The target is an HPr-rel-A system PqqD family protein from Pseudomonadota.

Target sequence: MHRYRAAPAATLRIEPLDSLTLIYHRTSGITHVVDSPVPELIAALDNQTLTLDEALAALAAAHDLIDPDRAALAARLGELTQAGLVEQV

Starting antibody Fv, numbered sequentially along each chain: VH: QVQLVQSGAEVKKPGASVKVSCKASGYTFTNYFMHWVRQAPGQGLEWMGYIIIRSGHTKYAQNFQDRVTMTRDTSISTAYMELSRLRSDDTAVYYCARTGGFFTKTFGIDYWGQGTTVTVSS VL: DIVMSQSPSSLSASVGDRVTITCKSSQSLKLKEIDLLVLAWYQQKPGKSPKLLIYWNSTRASGVPDRFSGSGSGTDFTLTISSLQPEDFATYYCQQLKKGATFGQGTKLEIK

Co-folded model of the target and the binder:
């Protein structure tokens, strides 16, 4: 059972851009272009560690997701971890 | 390798509609945005709009707002652009073009389709 | 809507010349929280799809020769080719990506 946490807030700069969100990762120097539910997921993982199922529940409770598919969220967490925006703890 | 392969050339009469397809391969389709850009003969690039592949949300350029529809089918990794009420000045090459997503450093249109020639003549 | 204006509309130059192409936006392309300018440059040769040269105003895309550089601030942007090569004769476009993705009208670079 894996647990996840957002990269430290000091390492991220988050800015809306039109209908998108930019996430600048200061540590890597990479700026990512993302849409929902990535900004919401990063916020849910800020300063706390969650399992996949806890993250699903947090997004469902706090945000109206279009498609809260468990497999899709797992894939997204994997991508975010590979990018360094999320840490697996 | 990334490829965007568009449907073939079309000849249309004024008042008709055209639907151009763009099949993506070599990358995770749902992690990217698809732009549509056209170029009339001897003219510059004209942005028509984009579709966010994951959500289906669209943004259209003001000049096309009431005539263009952009859609996608994620099961076959294909984006579509439909332009209705065609006029002779819609004669152009139409491109699909991908812009940045996760895991990419690039912010700009990094891959373009080969273009689809649409000719509108009486 | 953000309008992008390029100049000159055409330009004649010789191999080895230093060439500059300018682009102006009707609104600032600066971001608030991220120190970047949302401006890209493209090269297009006749009968071909455009090719990305520069993004974030000054970052070269992969495989783009270092003779291409971008600079600018806020609303005023310049593409520079430091030593023109035979393969550089093309049409060049700037593009803003802050609100939609509008292009400049293009600059045709021809051999003298």
């Amino acid at each position: 059972m894996h647990r996840y946490r957002a990269a430290p807030a000091a390492t991220l700069r988050i800015e809306p851009l039109d209908s998108l969100t930019l996430i600048y990762h200061r540590t890597s120097g990479i700026t990512h272009v993302v849409d929902s539910p990535v900004p919401e997921l990063i916020a849910a993982l800020d300063n706390q560690t969650l399992t996949l199922d806890e993250a699903l529940a947090a997004l469902a409770a706090a945000h109206d997701l279009i498609d809260p598919d468990r497999a899709a969220l797992a894939a997204r967490l994997g991508e975010l971890t590979q990018a360094g925006l999320v840490e697996q703890v | 390798q990334v490829q965007l392969v568009q449907s073939g050339a079309e000849v249309k009469k004024p008042g008709a509609s055209v639907k151009v397809s763009c099949k993506a391969s070599g990358y995770t389709f749902t992690n990217y945005f698809m732009h549509w850009v056209r170029q009339a003969p001897g003219q510059g690039l004209e942005w028509m709009g984009y579709i966010i592949i994951r959500s289906g949300h669209t943004k259209y350029a003001q000049n096309f707002q009431d005539r263009v529809t952009m859609t996608r089918d994620t099961s076959i990794s294909t984006a579509y652009m439909e332009l209705s009420r065609l006029r002779s000045d819609d004669t152009a090459v139409y491109y699909c073009a991908r812009t940045g997503g996760f895991f990419t450093k690039t912010f700009g249109i990094d891959y373009w389709g080969q273009g689809t020639t649409v000719t509108v003549s009486s | 809507d953000i309008v992008m204006s390029q100049s000159p509309s055409s330009l004649s130059a010789s191999v080895g010349d230093r060439v500059t192409i300018t682009c102006k936006s009707s609104q600032s392309l600066k971001l608030k929280e991220i120190d970047l300018l949302v401006l890209a440059w493209y090269q297009q040769k006749p009968g071909k799809s455009p090719k990305l040269l520069i993004y974030w105003n000054s970052t070269r895309a992969s495989g783009v020769p270092d003779r291409f550089s971008g600079s600018g601030s806020g609303t005023d942007f310049t593409l520079t080719i430091s030593s023109l090569q035979p393969e550089d004769f093309a049409t060049y476009y700037c593009q803003q990506l802050k609100k939609g993705a509008t292009f400049g009208q293009g600059t045709k670079l021809e051999i003298k």

All structures and effects on binding described here are computed predictions, not measurements.

## Variant 1

Heavy-chain Asn31Asp and Gly101Ser leave predicted affinity essentially unchanged. Whereas Gly101 only grazes target Val33, the Ser101 backbone hydrogen-bonds to the backbone of target Val34 and Asp35. However, Asp31 brings a negative charge near target Glu79, and light-chain Trp56 loses its contact with target Thr31. These effects may cancel, and the starting design remains the reference.

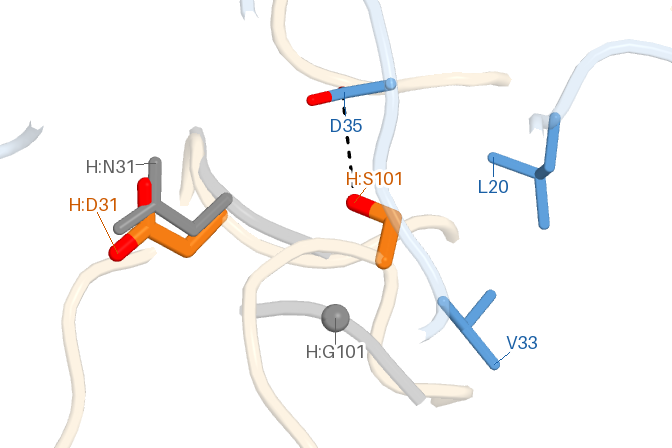
Heavy-chain Gly101Ser and Asn31Asp near target Leu20, Val33 and Asp35, with the old binder overlaid on the new pose (old side chains gray, new orange, target blue). The close-ups each come from a single predicted structure, whose polar contacts are dashed; some don't hold up in repeat predictions, and the text doesn't count them.

## Variant 2

With heavy-chain Phe33Glu and Arg54Tyr, predicted binding is about the same. Glu33 rests against target Leu20, as the phenylalanine does. Tyr54 removes a positive charge beside target Arg76 and meets target Ile66 instead. Relieving this likely repulsion brings no net gain in this pairing, and neither swap is kept.

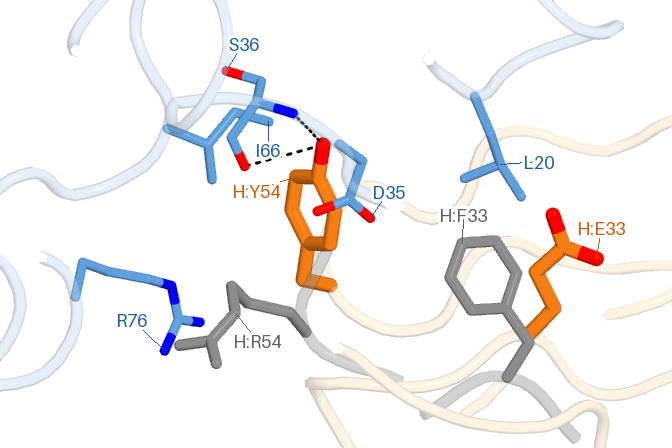
Heavy-chain Arg54Tyr and Phe33Glu with target Leu20, Asp35, Ile66 and Arg76.

## Variant 3

A variant combining heavy-chain Phe103Met with light-chain Leu31Trp and Leu97Pro is predicted to bind far more weakly and is discarded. In the reference, Phe103 lies against target Glu79 and Ala83, Leu31 meets target Glu15 and Leu22, and Leu97 skims target Leu17. The new complex cannot be modelled reliably, so its contacts cannot identify the cause.

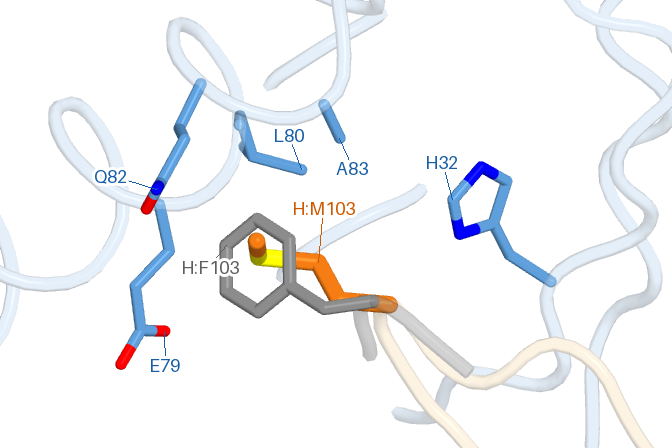
Heavy-chain Phe103Met with target His32, Glu79, Leu80 and Ala83.

## Variant 4

Light-chain Leu31Tyr alone is predicted to impair binding severely and is rejected. No dependable binding mode emerges. The leucine sits against target Glu15 and Leu22, in a space that may not accept a larger, rigid ring. Such a constraint could also account for variant 3.

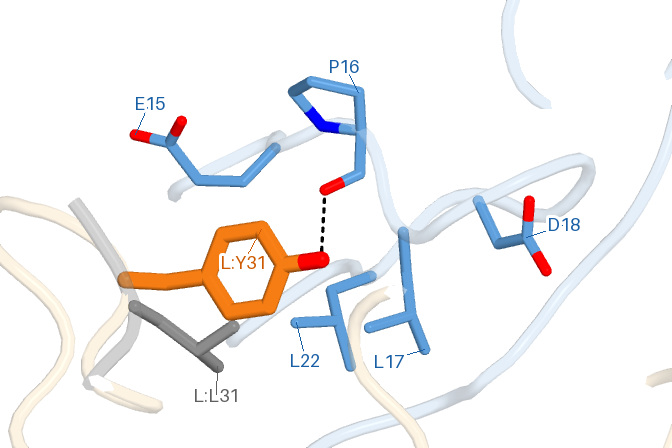
Light-chain Leu31Tyr beside target Glu15, Leu17 and Leu22.

## Variant 5

For heavy-chain Thr104His and Phe107Gly with light-chain Leu31Arg, predicted affinity is far lower, and the reference stands. Glycine removes the ring that covers target Leu17 and Val33, while arginine puts a long, charged side chain in place of Leu31. Thr104 has only marginal contact to lose. Either Phe107Gly or Leu31Arg could plausibly do the damage, but the binder's placement is too uncertain to say.

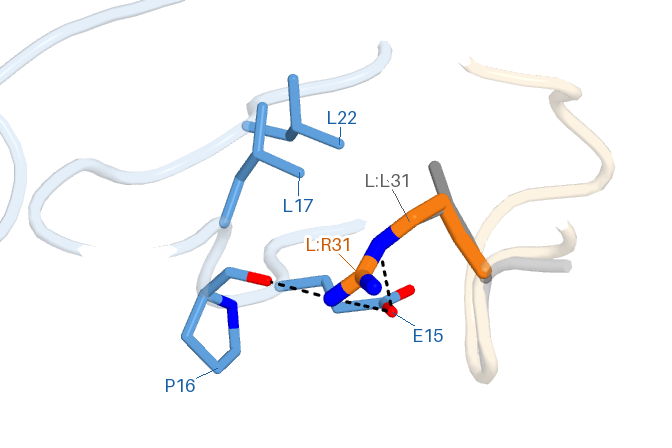
Light-chain Leu31Arg beside target Glu15, Pro16, Leu17 and Leu22.

## Variant 6

Heavy-chain Tyr50His, Lys105Trp and Phe107Tyr make little difference to predicted binding and are not retained. His50 stays near target Asp18 and Ser19 but lacks the tyrosine's hydrogen bonds to them. Position 105 shifts from target Ile30 to Thr31. Tyr107 still covers target Leu17 and Val33 and also reaches Leu20, suggesting that this hydrophobic patch accepts either aromatic ring.

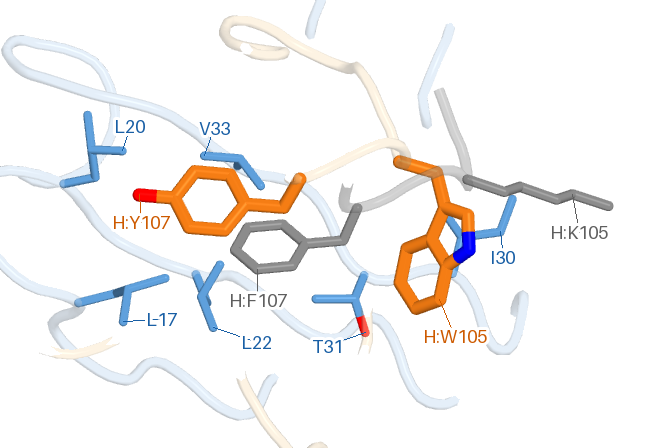
Heavy-chain Phe107Tyr and Lys105Trp with target Leu17, Leu20, Ile30, Thr31 and Val33.

## Variant 7

Pairing heavy-chain Tyr50Pro with light-chain Val38Leu lowers predicted affinity, so both swaps are dropped. Proline cannot reproduce the Tyr50 hydrogen bonds to target Asp18 and Ser19 and may distort the binder's backbone. Val38 lightly touches target Leu17, where extra bulk might crowd. Without a trustworthy model of the complex, both explanations are tentative.

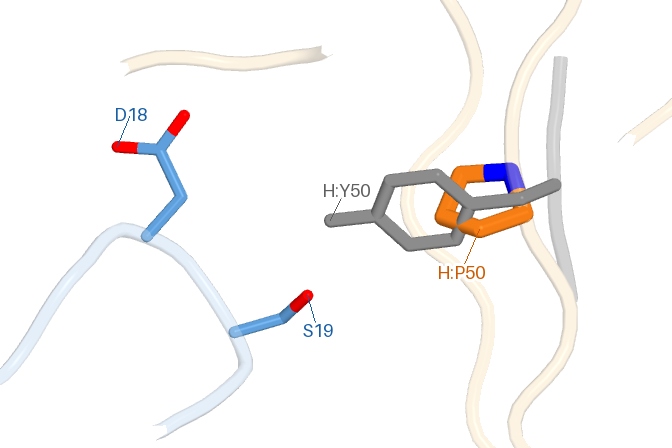
Heavy-chain Tyr50Pro near target Asp18 and Ser19.

## Variant 8

The light-chain Glu33Ile variant is predicted to bind more tightly and becomes the reference. Isoleucine preserves both the backbone hydrogen bond and the packing with target Glu15, and it also lies against target Arg13. The gain probably comes from removing a carboxylate next to Glu15 while offering nonpolar surface to the aliphatic parts of both charged residues.

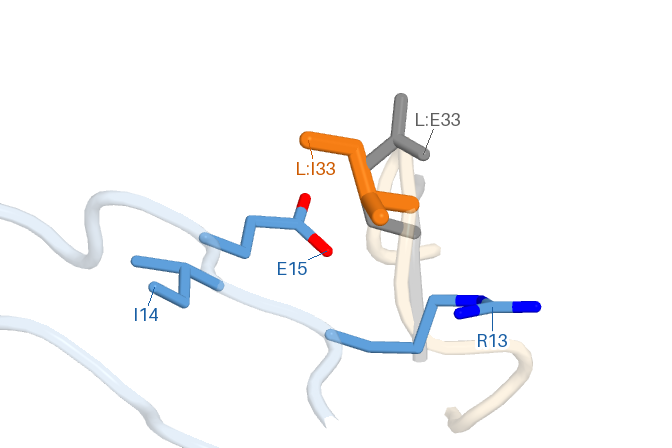
Light-chain Glu33Ile alongside target Arg13, Ile14 and Glu15.

## Variant 9

Heavy-chain Gly101Ser with light-chain Lys32Ser roughly matches the new reference in predicted affinity. Ser101 forms a main-chain hydrogen bond with target Val33, and Ser32 supplements the existing backbone bond to target Glu15 with one from its side chain. Such bonds may do little more than replace those made to water. Neither swap is carried forward.

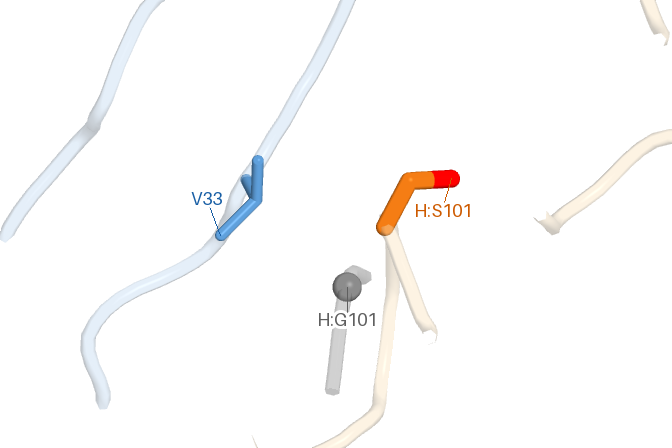
Heavy-chain Gly101Ser next to target Val33.

## Variant 10

Heavy-chain Tyr50Leu is predicted to impair binding, and tyrosine stays. Tyr50 hydrogen-bonds to target Ser19 in the reference, whereas leucine makes no persistent contact. Because histidine is tolerated in variant 6 without that bond, a flat ring with some polarity may matter more here than the bond itself.

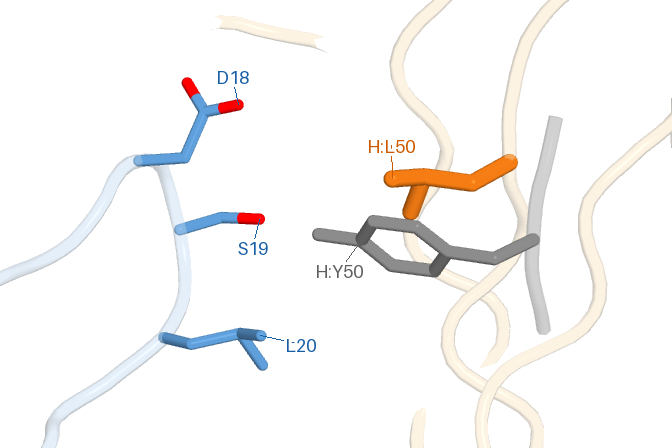
Heavy-chain Tyr50Leu near target Asp18, Ser19 and Leu20.

## Variant 11

Together, heavy-chain Ile52Thr, Gly101Ala and Phe103Leu are predicted to improve binding, and all three enter the reference. Thr52 gives up the isoleucine's packing against target Leu20 and Asp35. Unlike glycine, Ala101 rests on target Asp35 and bonds to its backbone.

Phe103 contacts target Ala83 and hydrogen-bonds to His32; its replacement nestles among target His32, Glu79, Leu80 and Ala83 and pairs with the Val33 backbone. Heavy-chain Phe102 also gains contact with target Arg76. The CDR-H3 loop appears to seat better between the target's strand and helix, although no single swap can be credited.

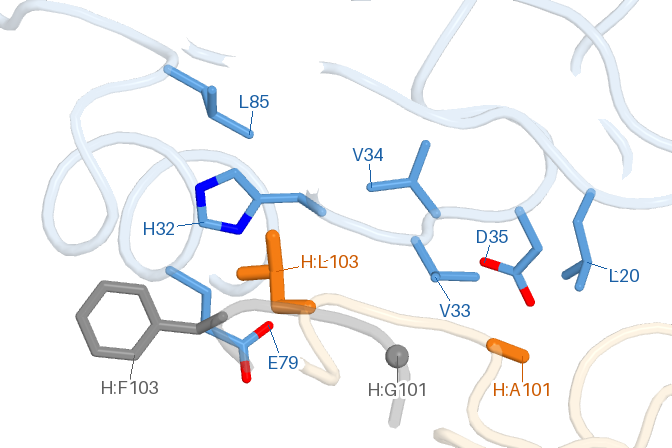
Heavy-chain Phe103Leu and Gly101Ala with target His32, Val33, Asp35 and Glu79.

## Variant 12

Carrying heavy-chain His57Leu and Ala101His, the antibody is predicted to bind more weakly. Leu57 makes fuller contact with target Ser19, but His101 loses the alanine's hold on target Asp35. Heavy-chain Phe102 and Leu103 also part from target Arg76 and Glu79, respectively. Despite new contacts elsewhere, the bulkier histidine may unseat the loop, and the reference is unchanged.

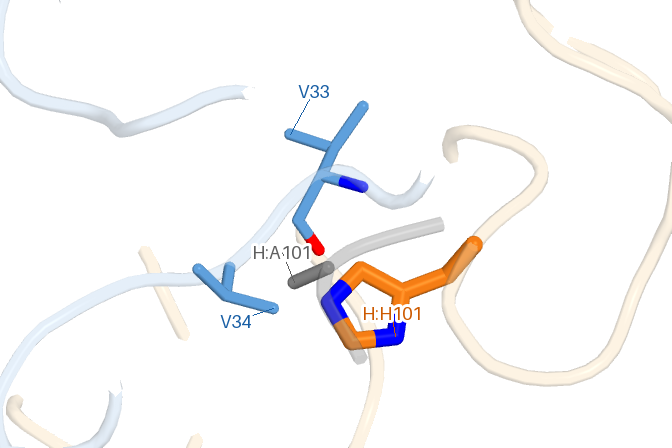
Heavy-chain Ala101His near target Val33 and Val34, with the old binder overlaid on the new pose.

## Variant 13

Heavy-chain Asn31Trp, Ser55Val and Phe102Trp reduce predicted affinity and are set aside. Trp31 forfeits a hydrogen bond to target Arg76, while Val55 gains contact with target Asp35. Trp102 leaves target Val38 and Arg76 and reaches His32, Ala83 and Leu85. This broader footprint perhaps fails to repay the losses around Arg76.

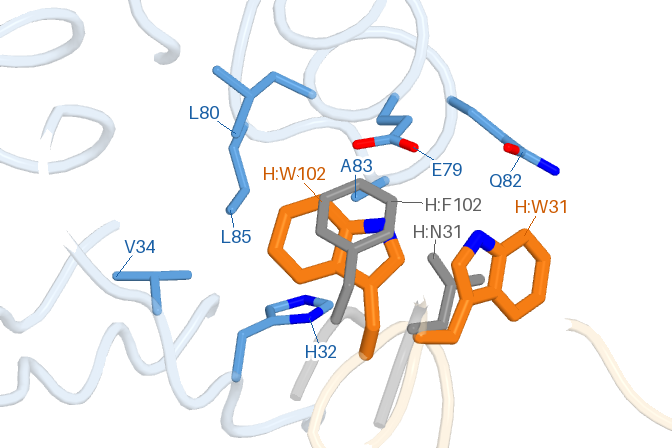
Heavy-chain Phe102Trp and Asn31Trp near target His32, Val34, Glu79 and Gln82, with the old binder overlaid on the new pose.

## Variant 14

With light-chain Lys32Glu and Lys98Tyr, predicted affinity is higher, and this variant becomes the reference. Position 32 keeps its backbone hydrogen bond to target Glu15. Tyr98 merely brushes target Leu17 and Asp18, whereas the lysine packs against Leu17. These contacts do not explain the gain.

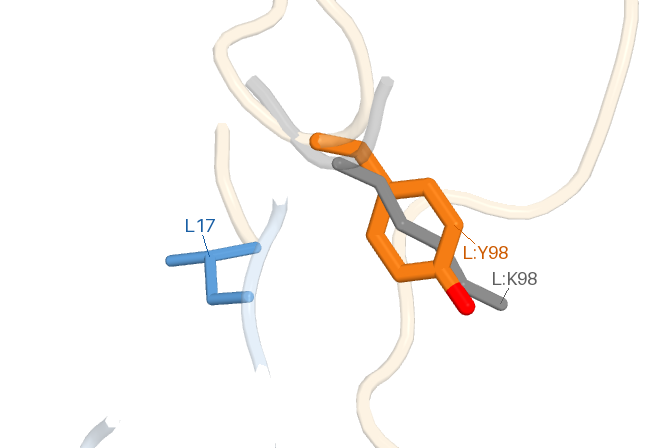
Light-chain Lys98Tyr next to target Leu17.

## Variant 15

Heavy-chain Phe33Ile and Ala101Pro are predicted to weaken binding and are not adopted. Ile33 retains the phenylalanine's contact with target Leu20 but not with Ser19. Pro101 no longer engages target Asp35. Proline lacks an amide hydrogen and restricts the backbone, so it may disrupt main-chain pairing, though the two swaps cannot be separated.

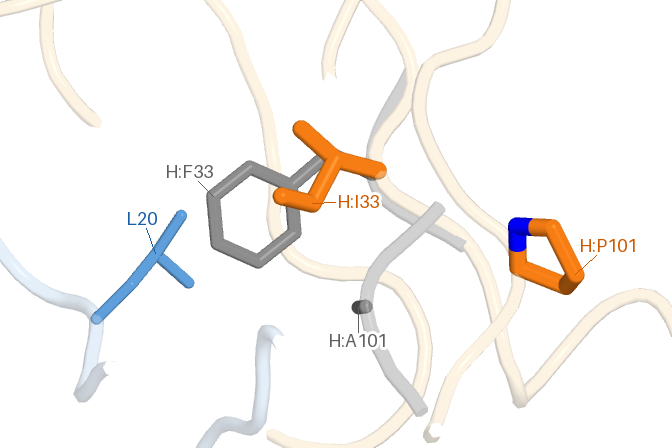
Heavy-chain Ala101Pro and Phe33Ile near target Leu20, with the old binder overlaid on the new pose.

## Variant 16

Heavy-chain Arg54His and Phe102Tyr with light-chain Glu32Arg leave predicted binding much as it is, and none is kept. His54 loses both a salt bridge to target Asp35 and a likely repulsion from Arg76. Tyr102 gains a hydrogen bond to target Glu79 but loses contact with Leu80. Arg32 maintains the backbone bond to target Glu15 despite the charge reversal.

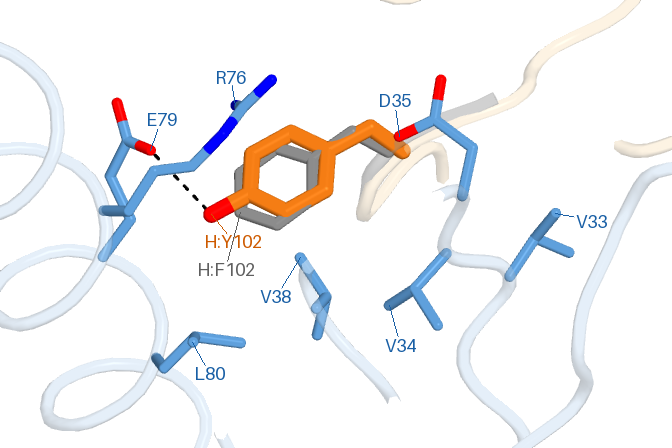
Heavy-chain Phe102Tyr among target Val34, Val38, Arg76, Glu79 and Leu80.

## The final design

Variant 14 is the best overall and is predicted to bind far more tightly than the starting antibody, with a confidently modelled interface. It carries heavy-chain Ile52Thr, Gly101Ala and Phe103Leu, and light-chain Lys32Glu, Glu33Ile and Lys98Tyr.

Final sequence: VH: QVQLVQSGAEVKKPGASVKVSCKASGYTFTNYFMHWVRQAPGQGLEWMGYITIRSGHTKYAQNFQDRVTMTRDTSISTAYMELSRLRSDDTAVYYCARTGAFLTKTFGIDYWGQGTTVTVSS VL: DIVMSQSPSSLSASVGDRVTITCKSSQSLKLEIIDLLVLAWYQQKPGKSPKLLIYWNSTRASGVPDRFSGSGSGTDFTLTISSLQPEDFATYYCQQLYKGATFGQGTKLEIK

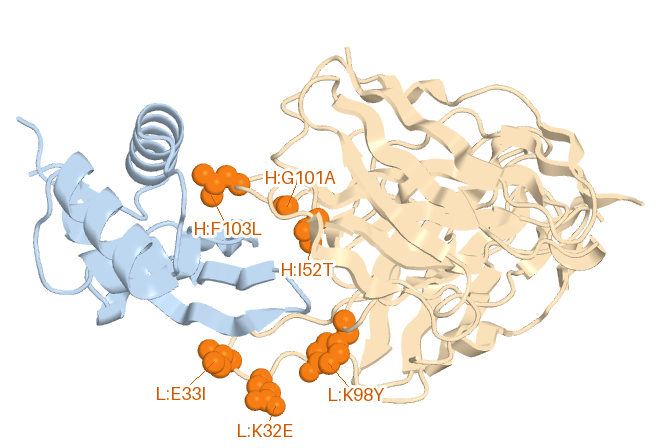
The final complex, with the target pale blue, the binder pale orange and side chains that differ from the start as orange spheres.

## What the predictions favor

Along the target strand bearing Arg13 and Glu15, the predictions favor backbone hydrogen bonds from light-chain positions 32 to 34, supported by aliphatic side chains at 31, 33 and 34. Single swaps give the clearest evidence: isoleucine is preferred to glutamate at 33, and leucine strongly to tyrosine at 31. Position 32 appears to accept either charge.

Between the target's His32–Val34 strand and its Arg76–Ala83 helical surface, the favored arrangement is a small residue at heavy-chain 101, phenylalanine at 102 and leucine at 103. An aromatic ring at heavy-chain 107 covers target Leu17, Leu20 and Val33. Heavy-chain Tyr50 meets the target's Asp18–Ser19 loop, with heavy-chain Lys59 supplying a salt bridge to Asp18.

The predictions argue against bulkier residues at light-chain 31 and leucine at heavy-chain 50. Less firmly, because the evidence comes from combined swaps, they disfavor heavy-chain proline at 50, histidine or proline at 101, tryptophan at 102 and glycine at 107. Overall, they favor well-fitting nonpolar side chains around a paired backbone over simply adding bulk or hydrogen bonds.